# Nanobody mutations against a cyanobacterial HEAT repeat protein

The nanobody covered a largely helical surface of a HEAT repeat domain-containing protein from Cyanobacteriota, where aliphatic side chains and a tryptophan lay among polar and charged residues. Every structure and binding outcome described here was predicted by computation, not measured.

Target sequence: MSTELIVINLLLERLQDEDSDVRRSAASALGEFGKQSRDLIPRLVQWISEHQDSEYVGGGIDVLWDLVAEG

Starting nanobody: DVQLVESGGGLVQPGGSLRLSCAASGFMSDRRLMSWFRQAPGKEREFIGAIHSEGGETYYAVSEKGRFTISRDNSKNTLYLQMNSLRPEDTAVYYCAAFPKKSRKRRKRRVDYWGQGTLVTVSS

The predicted pose of the binder on its target:
């Protein structure tokens, strides 16, 4: 398993942290990571599909659109 | 609201090709990510790839390198999945989905719309 995949999975888990500062930090880190790795977008779409009823899924959706809109 | 209907599934031999269609009713010129998923018997739903509703940029799951192509026809409000070099492991129900348009507030809280699916069987 690549270090990149491990980092992505850890950050996705933190998107559901009870602490809003942790969630915001995870989203920011995912956004920065996704600018350098195209593997994030497929994983993020999968994560969103699995968490569509989560109250925190919106953070993942915002990251997705930041990455998609900027290319 | 968006309604999605997949079609084009069927029985195909290994090594064959198939093109799936997803007809969208409702307005699809919003900034949405349109995607294909599949679900094989006994397995979780798996992302295949996606295309932006405007501009046509595509994103594919790493596991689907080079065999599947997503496209859309804006004049027909239709999303396509071209599948080549099919294998028995590709047997699944294939779904199209529309992810929420970019919104600062996520007004509806539902994150996507799903079609009813179309079955693809690759004979072994």

Numbering runs sequentially along each chain, without an antibody scheme. Initially, the nanobody's framework covered target Pro42, Val45, Gln46 and Ser49, while all three CDR loops met target Trp65. Each mutant of the nanobody was made from, and compared with, the best design so far, called the baseline.

## Arg106Gln

Arg106Gln left predicted affinity about the same and was not kept. Neither side chain at this CDR3 position held a steady contact, suggesting that its charge mattered little. Elsewhere, target Trp65 traded binder Leu33 and His52 for Arg32.

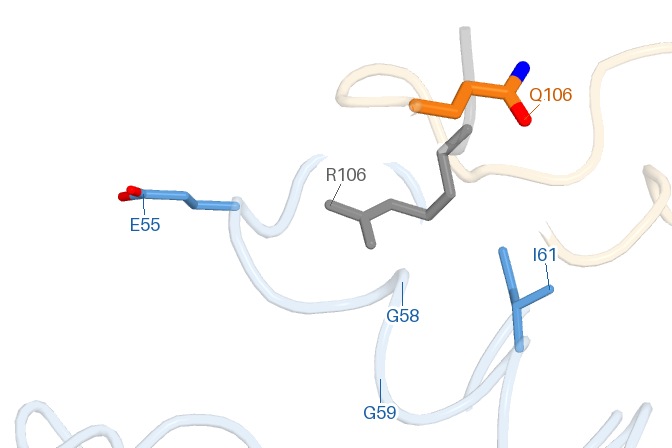
Arg106Gln, with the old side chain gray, the new one orange, and target Glu55, Gly58, Gly59 and Ile61 blue. Only one of the repeated predictions is pictured each time, with dashes for its possible hydrogen bonds; the description keeps to bonds found in a majority of the models.

## Leu33Gly/Lys102Arg

Leu33Gly/Lys102Arg was disfavored by the calculation. In CDR1, Leu33 had rested against target Leu64 and Trp65; in CDR3, Lys102 had touched Trp65 and paired with target Asp66. The mutant could not be placed reliably. Arginine preserves the charge, making the lost leucine the likelier cause, though neither mutation was isolated here.

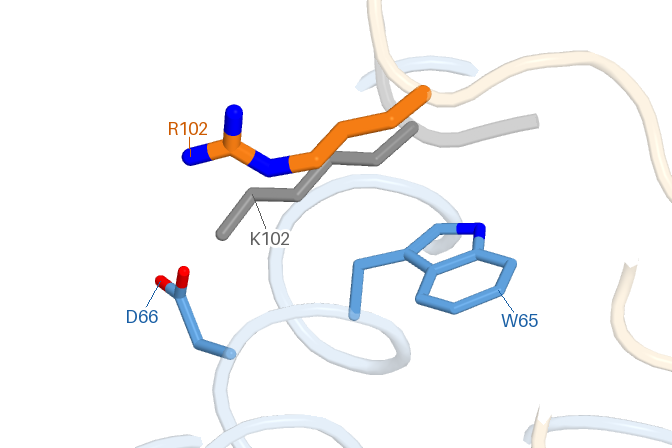
Lys102Arg, overlaid on the baseline pose, with target Trp65 and Asp66.

## Leu33Ser/Val111Ile

Leu33Ser/Val111Ile was a poorer predicted binder, and its position on the target was uncertain. Serine offered a small polar group to target Leu64 and Trp65, while isoleucine enlarged a CDR3 residue that had met target Gln52 and Ile61. Lost hydrophobic contact or crowding could have been responsible.

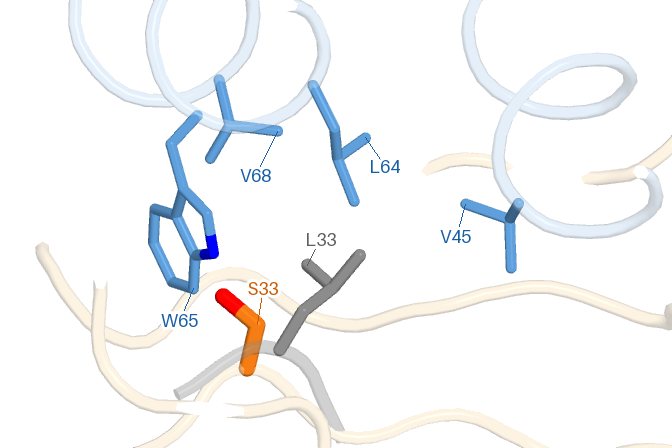
Leu33Ser, overlaid on the baseline pose, with target Val45, Leu64, Trp65 and Val68.

## Tyr59Ala/Pro100Ile

The predicted effect of Tyr59Ala/Pro100Ile was negative, and no dependable binding mode emerged. CDR2 lost the ring that had covered target Ile41 and Val68. CDR3 lost a rigid proline that had contacted target Ile61 and made a backbone hydrogen bond to Trp65. Either loss may have mattered.

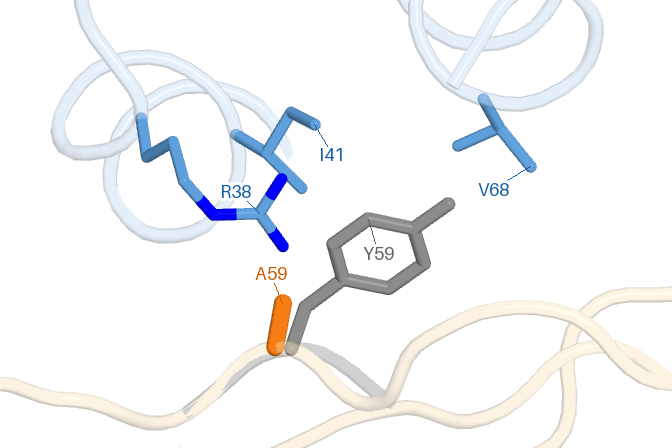
Tyr59Ala, overlaid on the baseline pose, with target Arg38, Ile41 and Val68.

## Phe99Asn

Phe99Asn was less likely to bind, by the model. The CDR3 phenylalanine had lain against target Val45 and Ile48, and with asparagine the complex was poorly defined. A small amide probably could not replace a ring on this nonpolar patch.

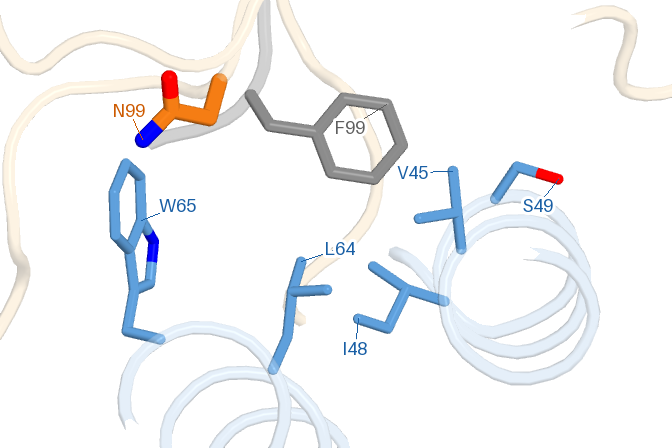
Phe99Asn, overlaid on the baseline pose, with target residues including Val45 and Ile48.

## His52Lys/Asp112Ile

Predicted affinity increased with His52Lys/Asp112Ile, which became the baseline. In CDR2, Lys52 kept histidine's contact with target Val68, lost Trp65 and hydrogen-bonded to the Ala69 backbone. In CDR3, Asp112 had only grazed target Gln52, whereas isoleucine settled against both Gln52 and Ile48. The pair prevailed despite binder Leu33 and Pro100 losing interactions with Trp65.

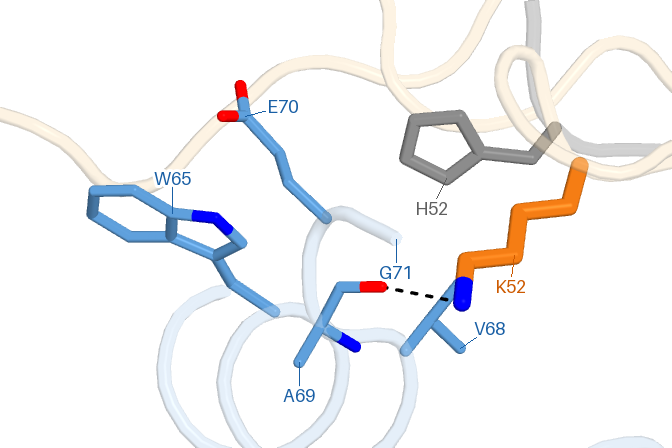
His52Lys with target Trp65, Val68, Ala69, Glu70 and Gly71.

## Lys52His

The reversion Lys52His was favored by the calculation and kept. Histidine gave up the bond to target Ala69 but regained Trp65, and binder Pro100 recovered its backbone hydrogen bond. Only Asp112Ile now differed from the start, so it accounted for the net gain, probably through better hydrophobic packing.

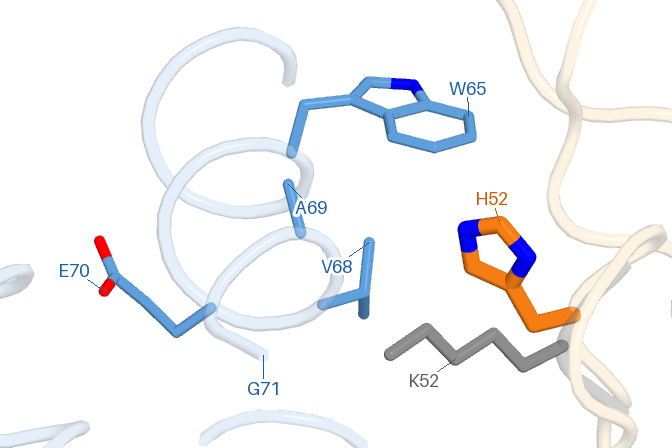
Lys52His with target Trp65, Val68, Ala69, Glu70 and Gly71.

## Ser103His

Ser103His gave a better predicted binder and was carried forward. Serine at this CDR3 position had no lasting partner, but the larger histidine reached target Ile61, plausibly extending the packed surface. Binder Lys101 also met target Trp65, and binder His52 hydrogen-bonded to the target's Ala69 backbone.

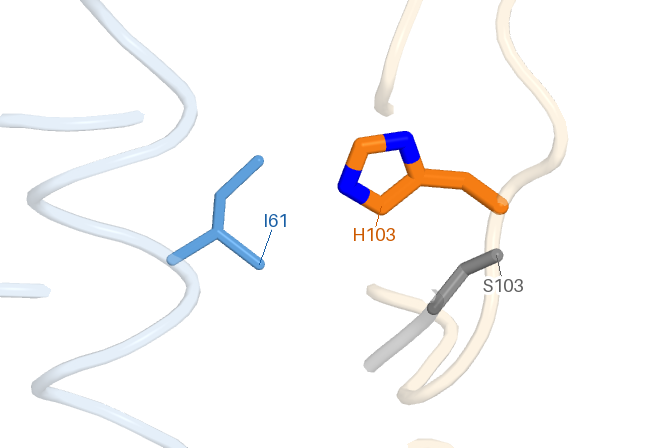
Ser103His with target Ile61, the earlier binder overlaid on the new pose.

## Arg31Ser

Predicted affinity decreased sharply with Arg31Ser. The CDR1 arginine had formed a salt bridge with target Glu70, while serine, presumably too short, made no stable contact. The recently gained contacts of binder His52 and His103 also disappeared, and a salt bridge from binder Lys102 to target Asp66 did not compensate.

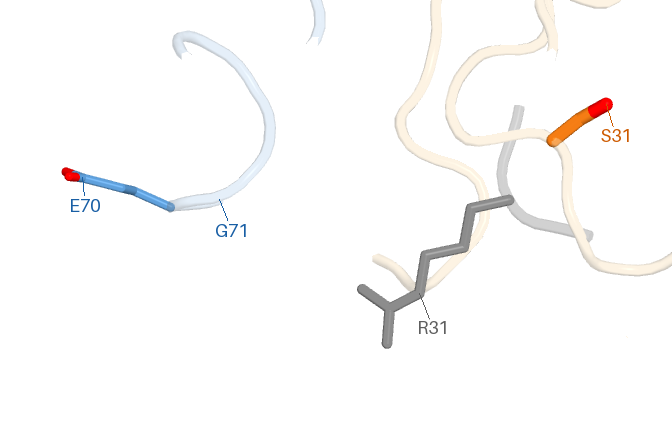
Arg31Ser with target Glu70 and Gly71.

## Ile112Ser

Ile112Ser was strongly disfavored by the calculation. Isoleucine had fitted against target Ile48, Ser49 and Gln52, whereas serine only skimmed the surface. The nanobody shifted, gaining some contacts but losing framework interactions with target Pro42, Gln46 and Ser49. Isoleucine's advantage over aspartate thus seemed to involve nonpolar bulk, beyond simply removing a charge.

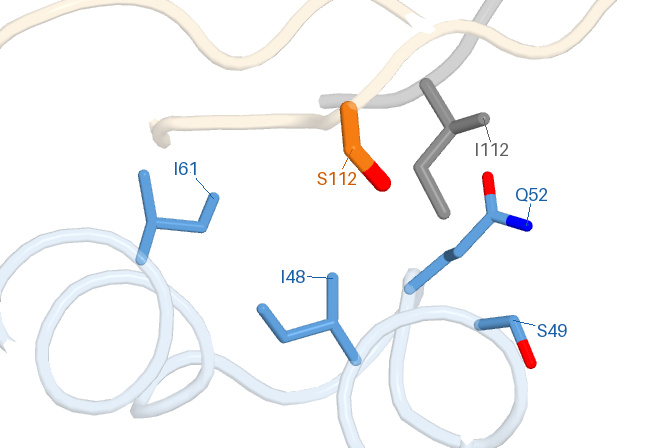
Ile112Ser with target Ile48, Ser49, Gln52 and Ile61.

## Gly55Ser

The predicted effect of Gly55Ser was positive, and it joined the baseline. The CDR2 glycine had brushed target Gly71, and serine had no persistent partner, so the contacts did not explain the gain.

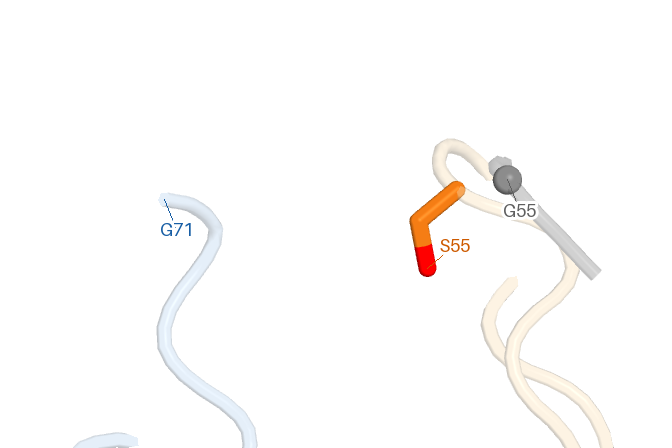
Gly55Ser with target Gly71.

## Leu33Gly

Leu33Gly alone made a poorer predicted binder. Glycine lost target Leu64 and scarcely reached Trp65, probably leaving a gap over these hydrophobic residues. The nanobody moved and lost framework contacts, while new salt bridges from its Arg32 to target Asp62 and Asp66 did not make up the difference.

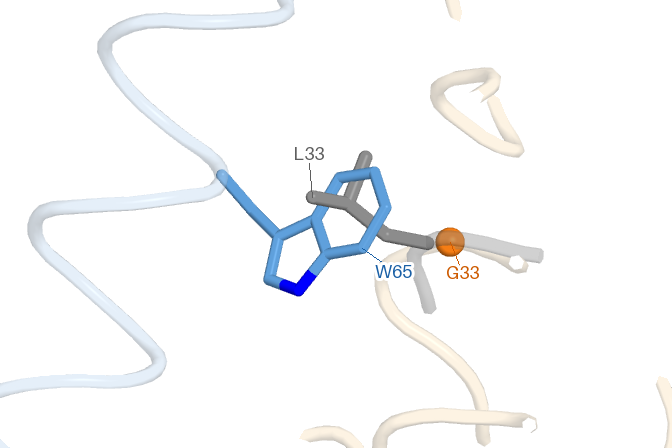
Leu33Gly with target Trp65, the earlier binder overlaid on the new pose.

## Arg31Leu

By the model, Arg31Leu was far less likely to bind. In this baseline, arginine lay against target Trp65 as well as pairing with Glu70, and leucine held neither. The pose changed, with binder His52 and Lys101 also leaving Trp65. Hydrophobicity alone appeared insufficient here.

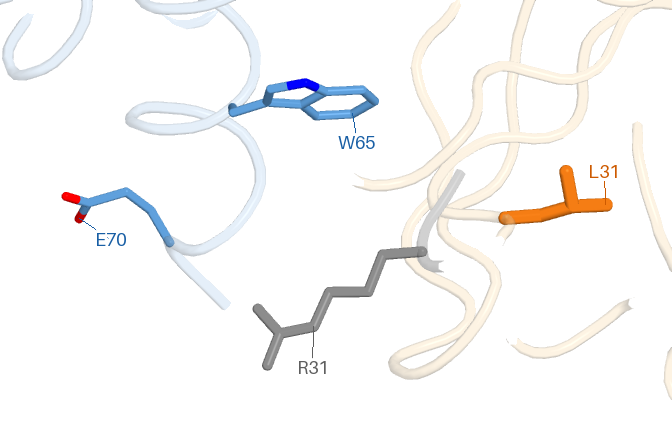
Arg31Leu with target Trp65 and Glu70.

## Arg31Lys

The predicted effect of Arg31Lys was roughly neutral, and the baseline kept arginine. Lysine preserved the contact with target Trp65 without the Glu70 salt bridge. This suggested that a long, positively charged side chain mattered more than that particular ion pair.

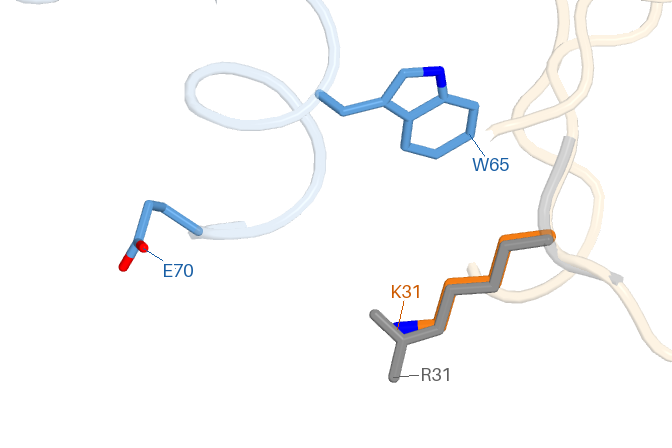
Arg31Lys with target Trp65 and Glu70.

## Tyr59Arg

Tyr59Arg greatly decreased predicted affinity. Tyrosine had covered target Ile41 and Val68, and the arginine mutant had no reliable placement. A flexible, charged side chain was probably a poor match for these aliphatic residues.

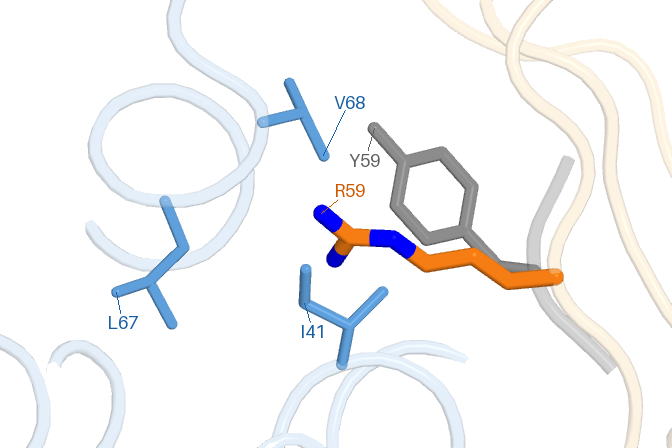
Tyr59Arg, overlaid on the baseline pose, with target Ile41, Leu67 and Val68.

## Arg31Val/Tyr59Phe

Arg31Val/Tyr59Phe was a much poorer predicted binder. Phenylalanine retained tyrosine's contacts with target Ile41 and Val68, but valine lost arginine's hold on Trp65 and Glu70. The earlier mutants pointed toward binder position 31, although a cost from removing the tyrosine hydroxyl could not be excluded.

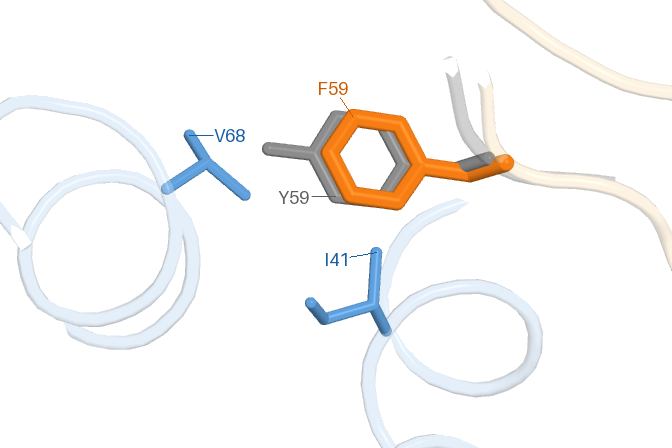
Tyr59Phe with target Ile41 and Val68.

## Arg32Ile/Tyr59Val

The calculation disfavored Arg32Ile/Tyr59Val. CDR1 position 32 made only glancing contact with target Trp65 before and after. Binder Val59 kept target Ile41 and gained Pro42 but lost Val68, perhaps lacking the reach of a ring. The two mutations' effects could not be separated.

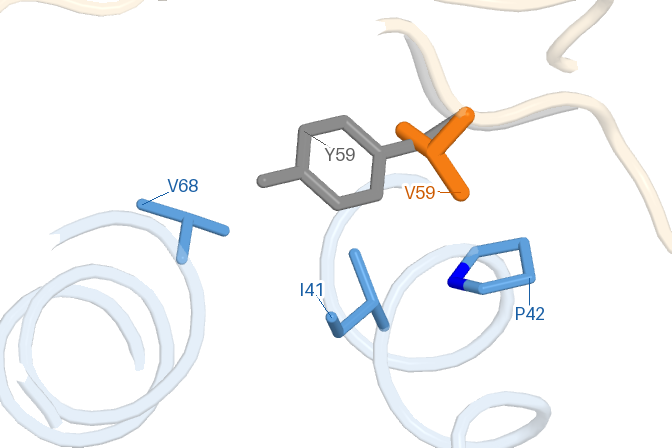
Tyr59Val with target Ile41, Pro42 and Val68.

## Gly55Ser/Ser103His/Asp112Ile and the target's preferences

The best design overall carried Gly55Ser/Ser103His/Asp112Ile. It was a far better predicted binder than the starting nanobody, with a confidently modelled interface.

Final nanobody: DVQLVESGGGLVQPGGSLRLSCAASGFMSDRRLMSWFRQAPGKEREFIGAIHSESGETYYAVSEKGRFTISRDNSKNTLYLQMNSLRPEDTAVYYCAAFPKKHRKRRKRRVIYWGQGTLVTVSS

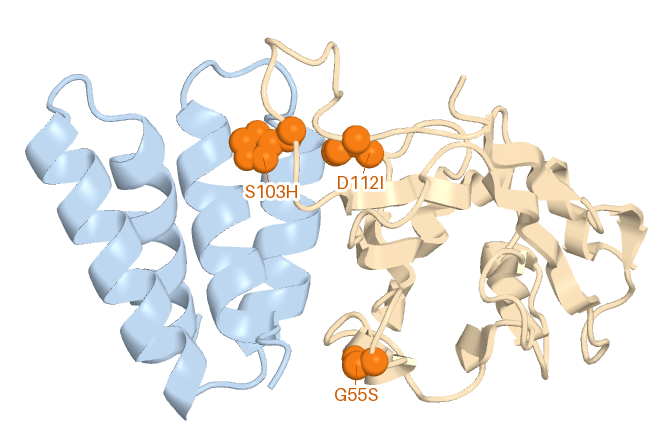
The final complex, with the target pale blue, the nanobody pale orange, and the side chains from Gly55Ser/Ser103His/Asp112Ile as orange spheres.

The predictions favored hydrophobic cover for the target's helices: binder Leu33 on target Leu64 and Trp65, Phe99 on target Val45 and Ile48, Ile112 on target Ile48 and Gln52, and Tyr59 across target Ile41 and Val68. The framework aromatics Phe37, Phe47 and Trp114 completed this face but were never varied.

Around that core, the model preferred a binder with arginine or lysine at 31 and histidine at 52, both against target Trp65, and histidine at 103 against target Ile61. It also preferred serine at 55, for no evident reason. The choices to avoid, by these predictions, were shorter uncharged residues at 31, small or polar ones at 33, 99 and 112, and arginine or probably other nonaromatic residues at 59.